The surface of nitroreductase covered by this nanobody consists of strands bordered by helices and loops, and it mixes hydrophobic with charged side chains. Binding was never measured; every structure and outcome here comes from a structure prediction model.

Target sequence: MSGRSSGPPRVIVKATEPVARALAGRRWFPLWAVIHHRGRRSGTAYATPVALVPTVNPHEIVIGLPWGVQTNWAHNVIAAGGATLRWKGRDQPVVAPRIVEAAEAATLARPAFRPIVRRMPAAIVLERA

Starting nanobody: QVQLQESGGGLVQAGGSLTLSCAVSGLIDSIGGVGWFRQAPGKEREFVAAIIVRLDFTYYTDSVKGRFTISRDNAKNTVFLQMNSLKPEDTAVYYCAAHRRGRYWRPNAPENYDYWGQGTQVTVSS

Structure prediction before any mutation:
């Protein structure tokens, strides 16, 4: 009997690393959002779960890239110059996307989350429109 | 403290290929991004491609997507621009430029680059 694989992409982070432990200890702090983007060649609309990093400035949006900069949705967002971010049931247009190294992303993060951010390969920074 | 030297320019027929190199020397660890710009006679310098060195993340202007590839050689501190399917419109002086780590950077903004090479001529004949 073979398993089924269908439906939209999903992100499930279940790890023994210090980052996963810190997130589990803050489960009242829902960090999951959905970024809506379009494929550059196909134009197909996608909705991808992403992990938000709480920031000091609420108009700055930081999303970690735990799988690195080869992430397709990040390329789509850069190419489009923006996206729509759905968080807690609200849609927020976001603009001015840029890829940053973890150290820069950490300076934008709330202090409690800086160690988690520093361990990521990269992040994408956006601004609320 | 950072020096950039372009090489690899020349004359090539339309449809041909050419590889430009940008050798980076000096305080290399201070560099976050390297970009290629080009300037045709009578025109402003325009963005071609850029790379975030430590992340290998790349940006391209629309007119070169699919034809040009920016990359780097970890061992030699060299950034490359592979140019395929060249057109007469690609004729220009090509400059490499470098941006300091940790500073605000838009890859397509020349004013965000701290160091510039002297340029190498690329000529694409019909």
């Amino acid at each position: 009997m073979s398993g089924r694989s269908s439906g939209p992409p999903r992100v499930i982070v279940k790890a023994t690393e210090p980052v996963a432990r810190a997130l589990a200890g803050r489960r009242w702090f829902p960090l999951w959002a959905v970024i809506h983007h379009r494929g550059r060649r196909s134009g197909t609309a996608y909705a991808t779960p992403v992990a938000l990093v709480p920031t000091v400035n609420p108009h700055e949006i930081v999303i970690g890239l735990p799988w690195g900069v080869q992430t397709n949705w990040a390329h789509n967002v850069i190419a489009a110059g923006g996206a729509t971010l759905r968080w807690k049931g609200r849609d927020q247009p976001v603009v001015a996307p840029r890829i940053v190294e973890a150290a820069e992303a950490a300076t934008l993060a709330r202090p409690a989350f800086r160690p988690i951010v520093r361990r990521m390969p990269a992040a994408i920074v956006l601004e609320r429109a | 403290q950072v020096q950039l030297q372009e090489s690899g320019g020349g004359l090539v027929q339309a449809g041909g290929s050419l590889t430009l190199s940008c050798a980076v020397s000096g305080l290399i660890d201070s560099i976050g991004g390297v970009g290629w710009f080009r300037q045709a006679p009578g025109k402003e310098r325009e963005f071609v491609a850029a790379i975030i060195v430590r992340l290998d993340f790349t940006y391209y202007t629309d007119s070169v997507k699919g034809r040009f590839t920016i990359s780097r050689d970890n061992a030699k501190n060299t950034v490359f621009l592979q140019m395929n399917s060249l057109k007469p419109e690609d004729t220009a002086v090509y400059y490499c430029a470098a941006h300091r780590r940790g500073r605000y950077w838009r890859p397509n903004a020349p004013e965000n680059y701290d160091y510039w090479g002297q340029g190498t001529q690329v000529t694409v004949s019909s």

Residues are numbered sequentially along each chain, without an antibody numbering scheme. Each trial applies its swaps to the template, the best design up to that point, and is judged against it.

## Trial 1

I52P+F57I alters CDR2, where Ile52 packs against target Ile99 and Phe57 against target Val69, His75, Ile78 and Ile99. The predicted effect is to reduce binding. No reliable pose emerges; proline may distort the loop, or isoleucine may cover the hydrophobic patch less well than a ring.

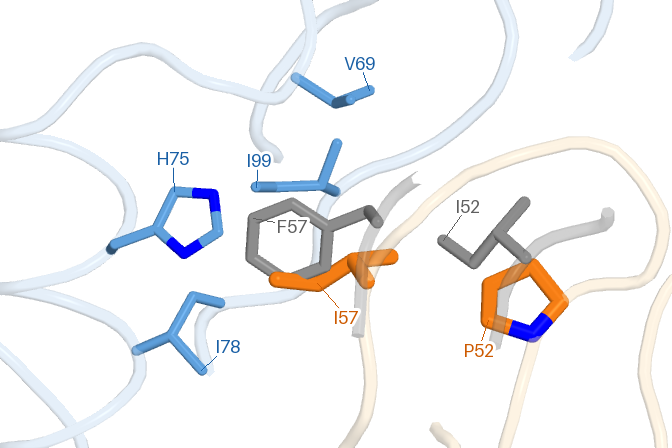
F57I and I52P near target Val69, His75, Ile78 and Ile99, with old side chains gray, new ones orange and target residues blue. These views use one predicted model apiece and draw its polar contacts as dashes; the text follows the consensus of the predictions, so the two can differ.

## Trial 2

H99R+W105Y replaces two CDR3 residues that have no stable target contact. Grafting them onto the template improves its predicted grip, and both are carried forward. Binder Arg99 forms a salt bridge with target Glu104, while Tyr105 grazes target Val100. Elsewhere, binder Leu55 meets target Val100, and binder Gly102 and Tyr104 hydrogen-bond to target Glu104 and Arg98, respectively. The new charge pair plausibly anchors CDR3, outweighing some lost packing by binder Ile52 and Phe57.

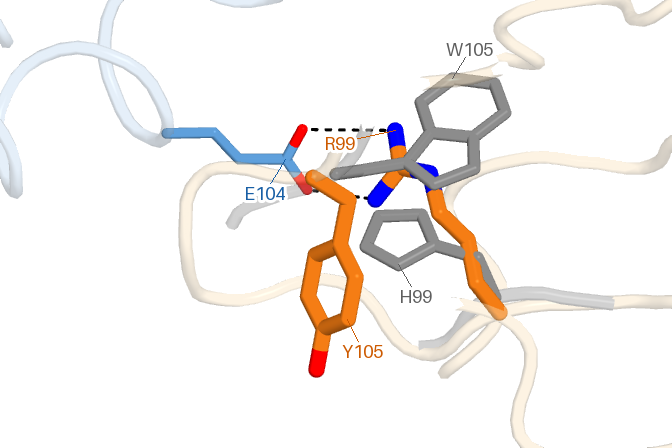
W105Y and H99R near target Glu104, with the old binder overlaid on the new pose.

## Trial 3

In I52F+Y59F, binder Ile52 lightly touches target Ile99, Val100 and Glu101, while Tyr59 packs against target Arg98 and hydrogen-bonds to the backbone of target Ile99. Given these swaps, the model expects greatly diminished binding. It cannot place the binder confidently, perhaps because a ring crowds position 52, although the missing hydroxyl at 59 could contribute.

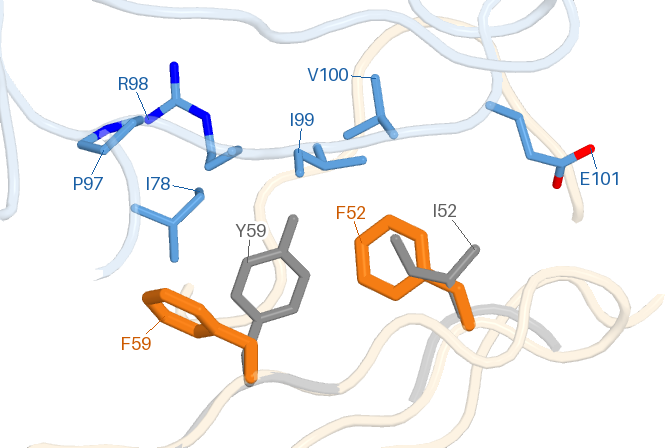
Y59F and I52F on the earlier pose, near target Ile78 and Pro97 to Glu101.

## Trial 4

F57Y+R99E changes the ring lying on target Val69, His75 and Ile99, and the arginine paired with target Glu104. Predicted recognition of the target is much poorer. No dependable pose remains, and the likelier cause is the charge reversal, which would set one carboxylate against another.

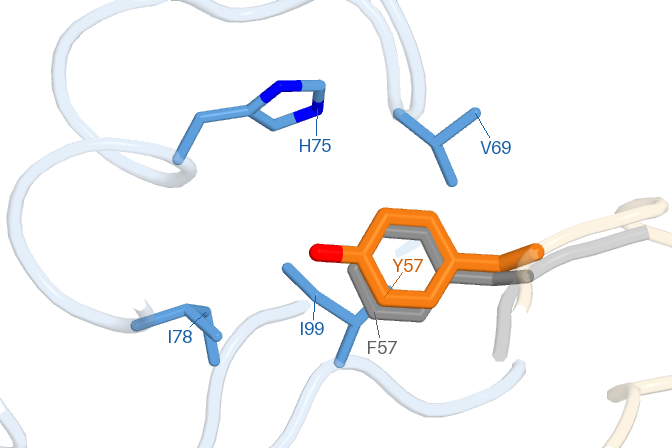
F57Y near target Val69, His75, Ile78 and Ile99.

## Trial 5

I52P+R54S+R100K+Y104F spans two loops. Binder Ile52 and Arg54 touch target Glu101, and Arg100 brushes target Glu104. Binder Tyr104 packs against target Arg98, Val100, Leu108 and Val125, with hydrogen bonds to target Arg98, Glu104 and Thr107. Here the swaps sharply lower predicted binding. The pose is unresolved, and blame could lie with the proline, the lost hydroxyl or either arginine swap.

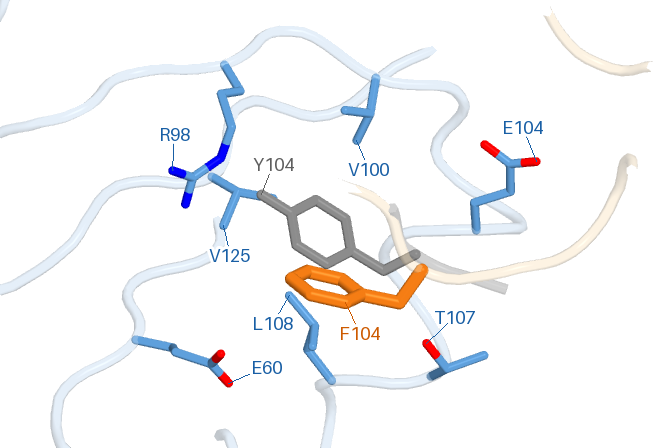
Y104F on the earlier pose, among target residues including Arg98, Val100, Leu108 and Val125.

## Trial 6

I52V+D56G+R99H involves the light contacts of binder Ile52, the uninvolved Asp56 and the salt bridge to target Glu104. The variant is predicted to be a weaker binder than the template. His99 only skims target Glu104, and binder Tyr104 loses its hydrogen bond to target Arg98, though Phe57 regains target Ile78. Val52 stays in light contact and Gly56 makes none, so the short, mostly neutral histidine is the probable liability.

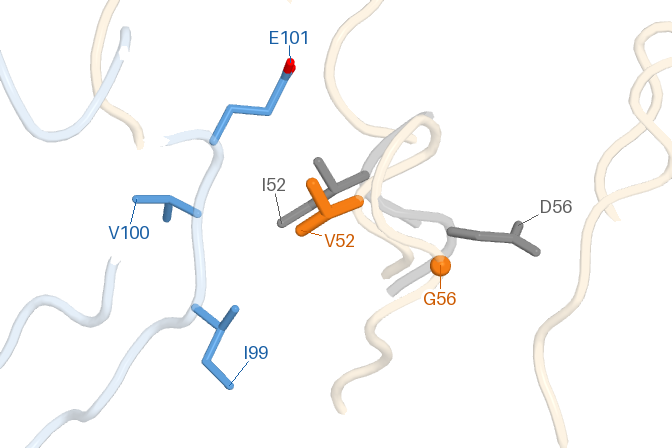
I52V and D56G near target Ile99, Val100 and Glu101.

## Trial 7

Y59W+G102N replaces the tyrosine against target Arg98 and Ile99, and the glycine whose backbone bonds to target Glu104. The modelled effect is a large reduction in binding. No credible pose is found; both swaps add bulk, and CDR3 may need the backbone freedom of glycine.

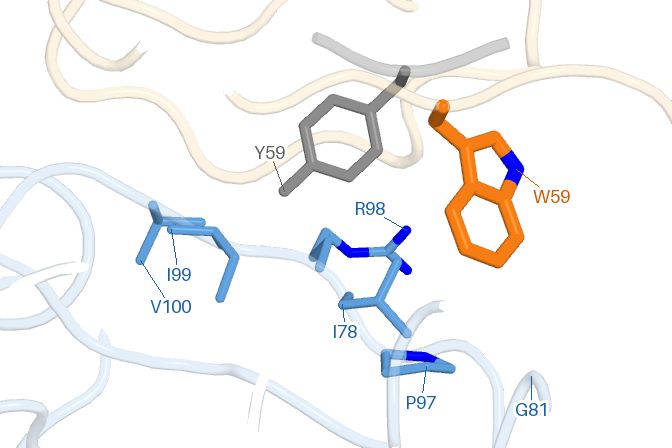
Y59W near target Ile78, Gly81 and Pro97 to Val100.

## Trial 8

R99V+R100Y+R103M removes three binder arginines: the first pairs with target Glu104, the others brush it, and Arg103 also grazes target Thr107. Grafting these swaps onto the template greatly loosens its predicted grip. The binder has no settled position, consistent with stripping positive charge from beside an acidic residue.

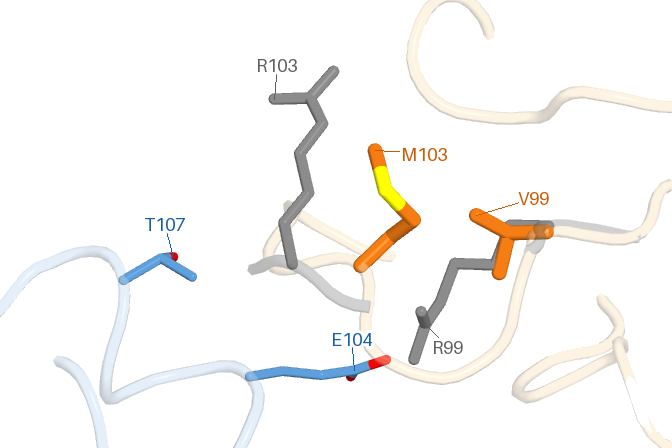
R103M and R99V on the earlier pose, near target Glu104 and Thr107.

## Trial 9

In V53L+Y59M+P107Q, binder Val53 has no steady contact, Tyr59 engages target Arg98 and Ile99, and Pro107 packs against target Arg98. The model expects improved binding, and this variant becomes the template. Leu53 and Met59 make no lasting contact, and Gln107 merely grazes target Val100. These contacts do not explain the gain, but they show that the bond from Tyr59 is dispensable here.

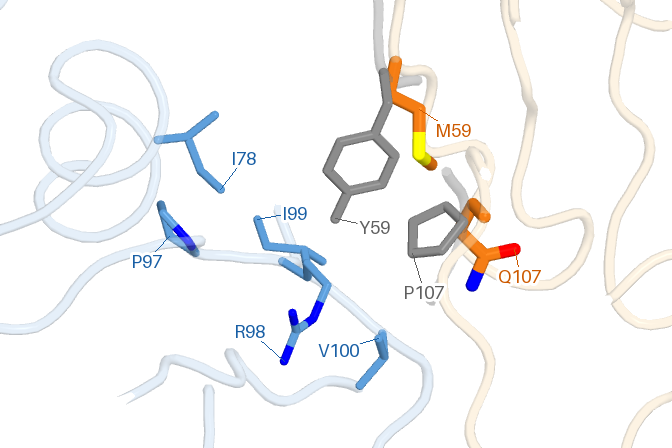
Y59M and P107Q near target Ile78 and Pro97 to Val100.

## Trial 10

G32N+R99N changes a CDR1 glycine grazing target Glu101 and the arginine bridging to target Glu104. Computed recognition is far poorer. There is no trustworthy pose; asparagine lacks the charge and reach of arginine, although crowding at position 32 is also possible.

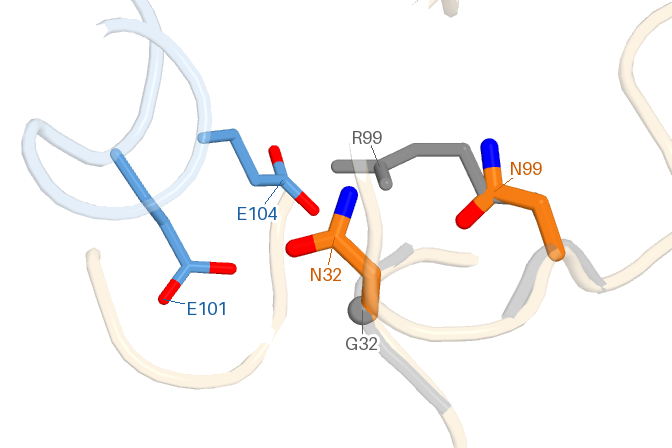
R99N and G32N on the earlier pose, near target Glu101 and Glu104.

## Trial 11

I52V+R99H+Y105F+Q107P affects binder Ile52, which packs against target Glu101, Arg99 with its salt bridge, Tyr105 with no stable contact, and Gln107 beside target Val100. Here predicted binding falls steeply. The nanobody docks differently, with Phe105 bonded backbone to backbone with target Pro97, and Pro107 against target Ile78. Val52 and His99 lose contact, suggesting that the salt bridge helps fix the orientation.

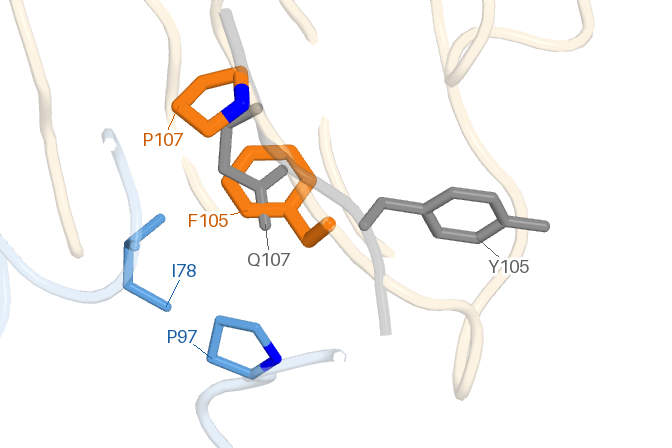
Y105F and Q107P near target Ile78 and Pro97, with the old binder overlaid on the new pose.

## Trial 12

In G32A+R54A+R103Y+Y104H, binder Gly32 and Arg54 contact target Glu101, Arg103 brushes target Glu104, and Tyr104 lies on target Arg98, Val100, Leu108 and Val125. The variant is modelled as a much weaker binder. It has no confident placement; a smaller, more polar histidine may suit that largely hydrophobic site poorly, but the swaps cannot be separated.

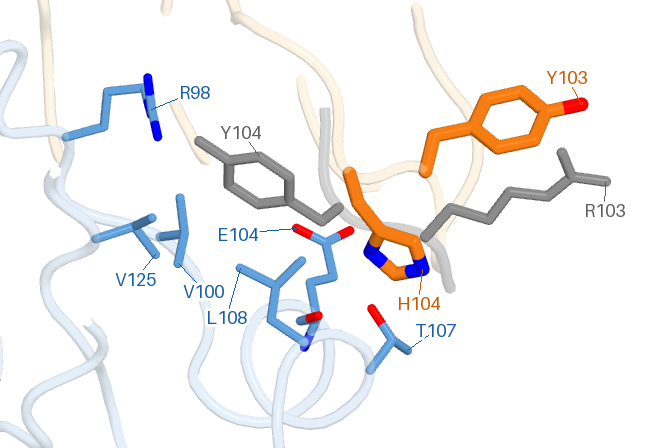
Y104H and R103Y on the earlier pose, near target Arg98, Val100, Glu104, Thr107, Leu108 and Val125.

## Trial 13

R100Y+Y104R replaces an arginine at the edge of target Glu104 and the same well-packed tyrosine. The predicted result is a large loss of binding. No pose is reliable, probably because the new arginine would bring charge among hydrophobic residues and close to target Arg98.

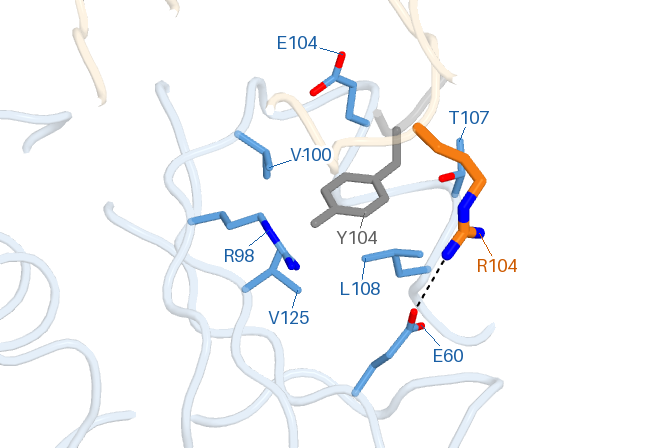
Y104R among target residues including Arg98, Val100, Leu108 and Val125.

## Trial 14

F57R+R101Y+R103G changes binder Phe57, resting on target Val69 and Ile99, Arg101, paired with target Glu101, and Arg103, skimming target Glu104. Grafting them onto the template loosens its computed grip considerably. The model cannot settle on a pose, plausibly because a hydrophobic contact and a salt bridge are removed together.

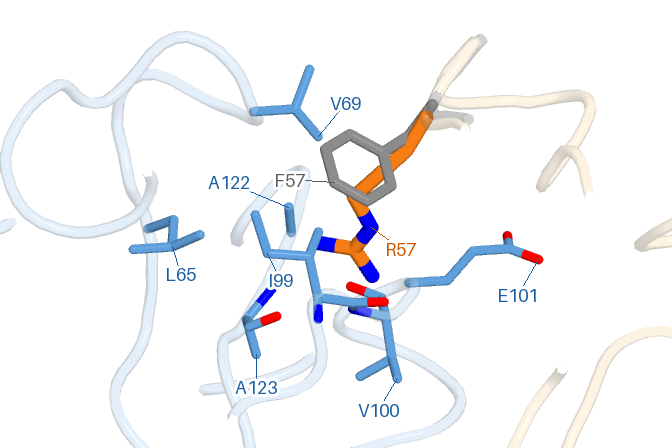
F57R on the earlier pose, among target residues including Val69, Ile99 and Ala122.

## Trial 15

G33E+I52V alters a CDR1 glycine without steady contacts and the isoleucine against target Glu101. Given this pair, the model expects improved binding, and both swaps are kept. Glu33 just reaches target Arg98, and Val52 lightly touches target Ile99 and Glu101. Binder Phe57 trades target Val69 for His75 and Ile78. Target Arg98 exchanges its hydrogen bond with binder Tyr104 for one with the Tyr105 backbone, and binder Arg106 no longer sits close to it. Better charge balance around that target arginine may explain the gain.

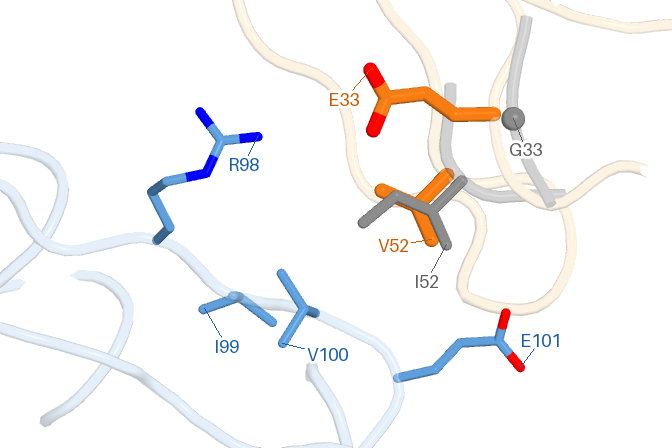
I52V and G33E near target Arg98 to Glu101.

## Trial 16

In F57Y+M59Y+R100E+D114K, binder Phe57 packs against target His75, Ile78 and Ile99, Met59 grazes target Arg98, Arg100 grazes target Glu104, and Asp114 has no steady contact. Predicted recognition is better, and all four swaps enter the template. Tyr57 lies on target Val69 and Ile99, and Tyr59 hydrogen-bonds to target Arg98, a plausible source of the gain. Glu100 remains peripheral and Lys114 makes no stable contact. The tolerance of Tyr57 supports blaming R99E in trial 4.

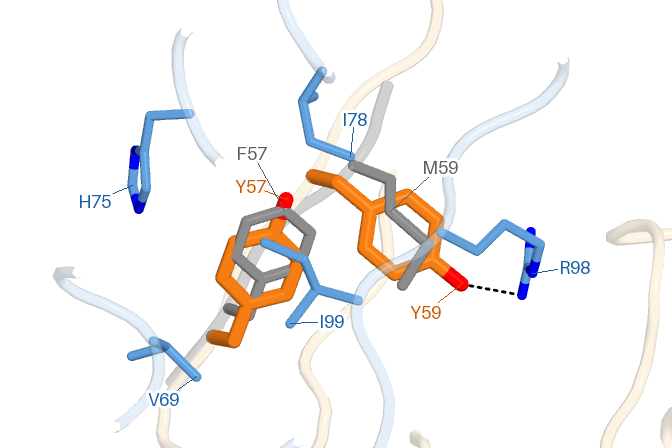
F57Y and M59Y near target Val69, His75, Ile78, Arg98 and Ile99.

## Trial 17

E33A+R103I+Y105V+N108E changes binder Arg103, which brushes target Glu104, and three partners of target Arg98: Glu33 touches it lightly, while Asn108 and the Tyr105 backbone hydrogen-bond to it. Here the swaps lower predicted binding markedly. No dependable pose remains. Although glutamate could in principle pair with arginine, the combined changes may disturb the loop shape supporting these bonds.

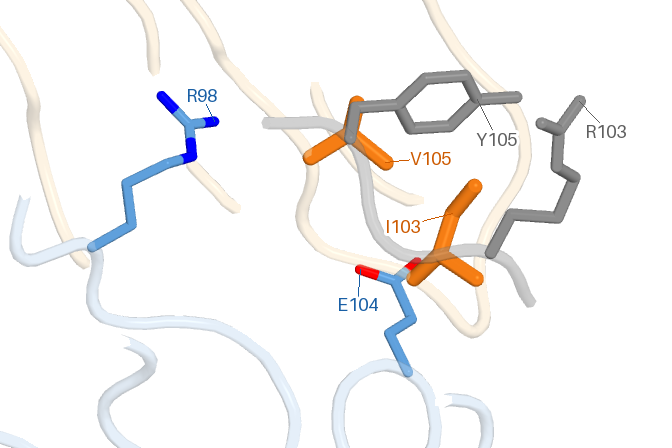
Y105V and R103I on the earlier pose, near target Arg98 and Glu104.

## The resulting design and its target

The best design comes from trial 16. It has a confidently modelled interface and is predicted to bind far better than the starting nanobody.

Final sequence: QVQLQESGGGLVQAGGSLTLSCAVSGLIDSIGEVGWFRQAPGKEREFVAAIVLRLDYTYYTDSVKGRFTISRDNAKNTVFLQMNSLKPEDTAVYYCAARERGRYYRQNAPENYKYWGQGTQVTVSS

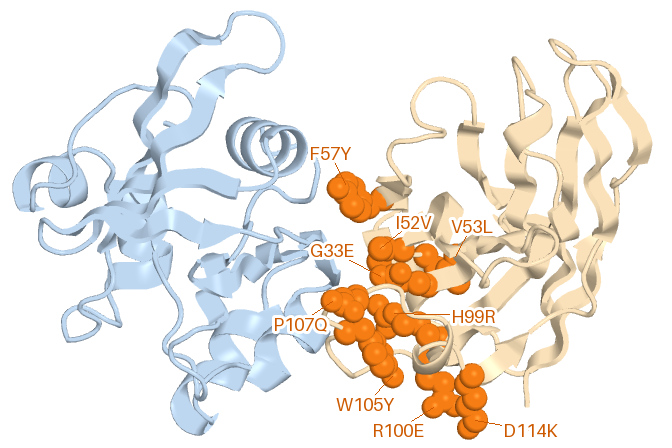
The final complex, with the target pale blue, the binder pale orange and side chains that differ from the start as orange spheres.

Because swaps always came in groups, the preferences at single positions are inferences. The predictions favor long, positive side chains facing the target's glutamates: binder Arg99 with Glu104, Arg101 with Glu101 and Arg106 with Glu127. Binder Arg99 has the best support, since every variant replacing it fares worse. Target Arg98 is best served by hydrogen bonds, supplied by binder Tyr59, Asn108 and the Tyr105 backbone.

For packing, the predictions favor binder Tyr104 over target Arg98, Val100, Leu108 and Val125, and phenylalanine or tyrosine at binder position 57 over target Val69 and Ile99. Binder Leu55, never varied, covers target Val69, Val100, Glu101 and Ala122, and binder Arg54 rests on target Glu101. A modest aliphatic residue suits binder position 52, and glycine suits 102, where the backbone bonds to target Glu104.

On the binder, the predictions argue against short, neutral or acidic residues at 99, proline or a ring at 52, charge at 57, and replacing Tyr104. Every variant that enlarges Gly32 or Gly102, or removes Arg54 or Arg103, also fares worse, though other swaps may be responsible.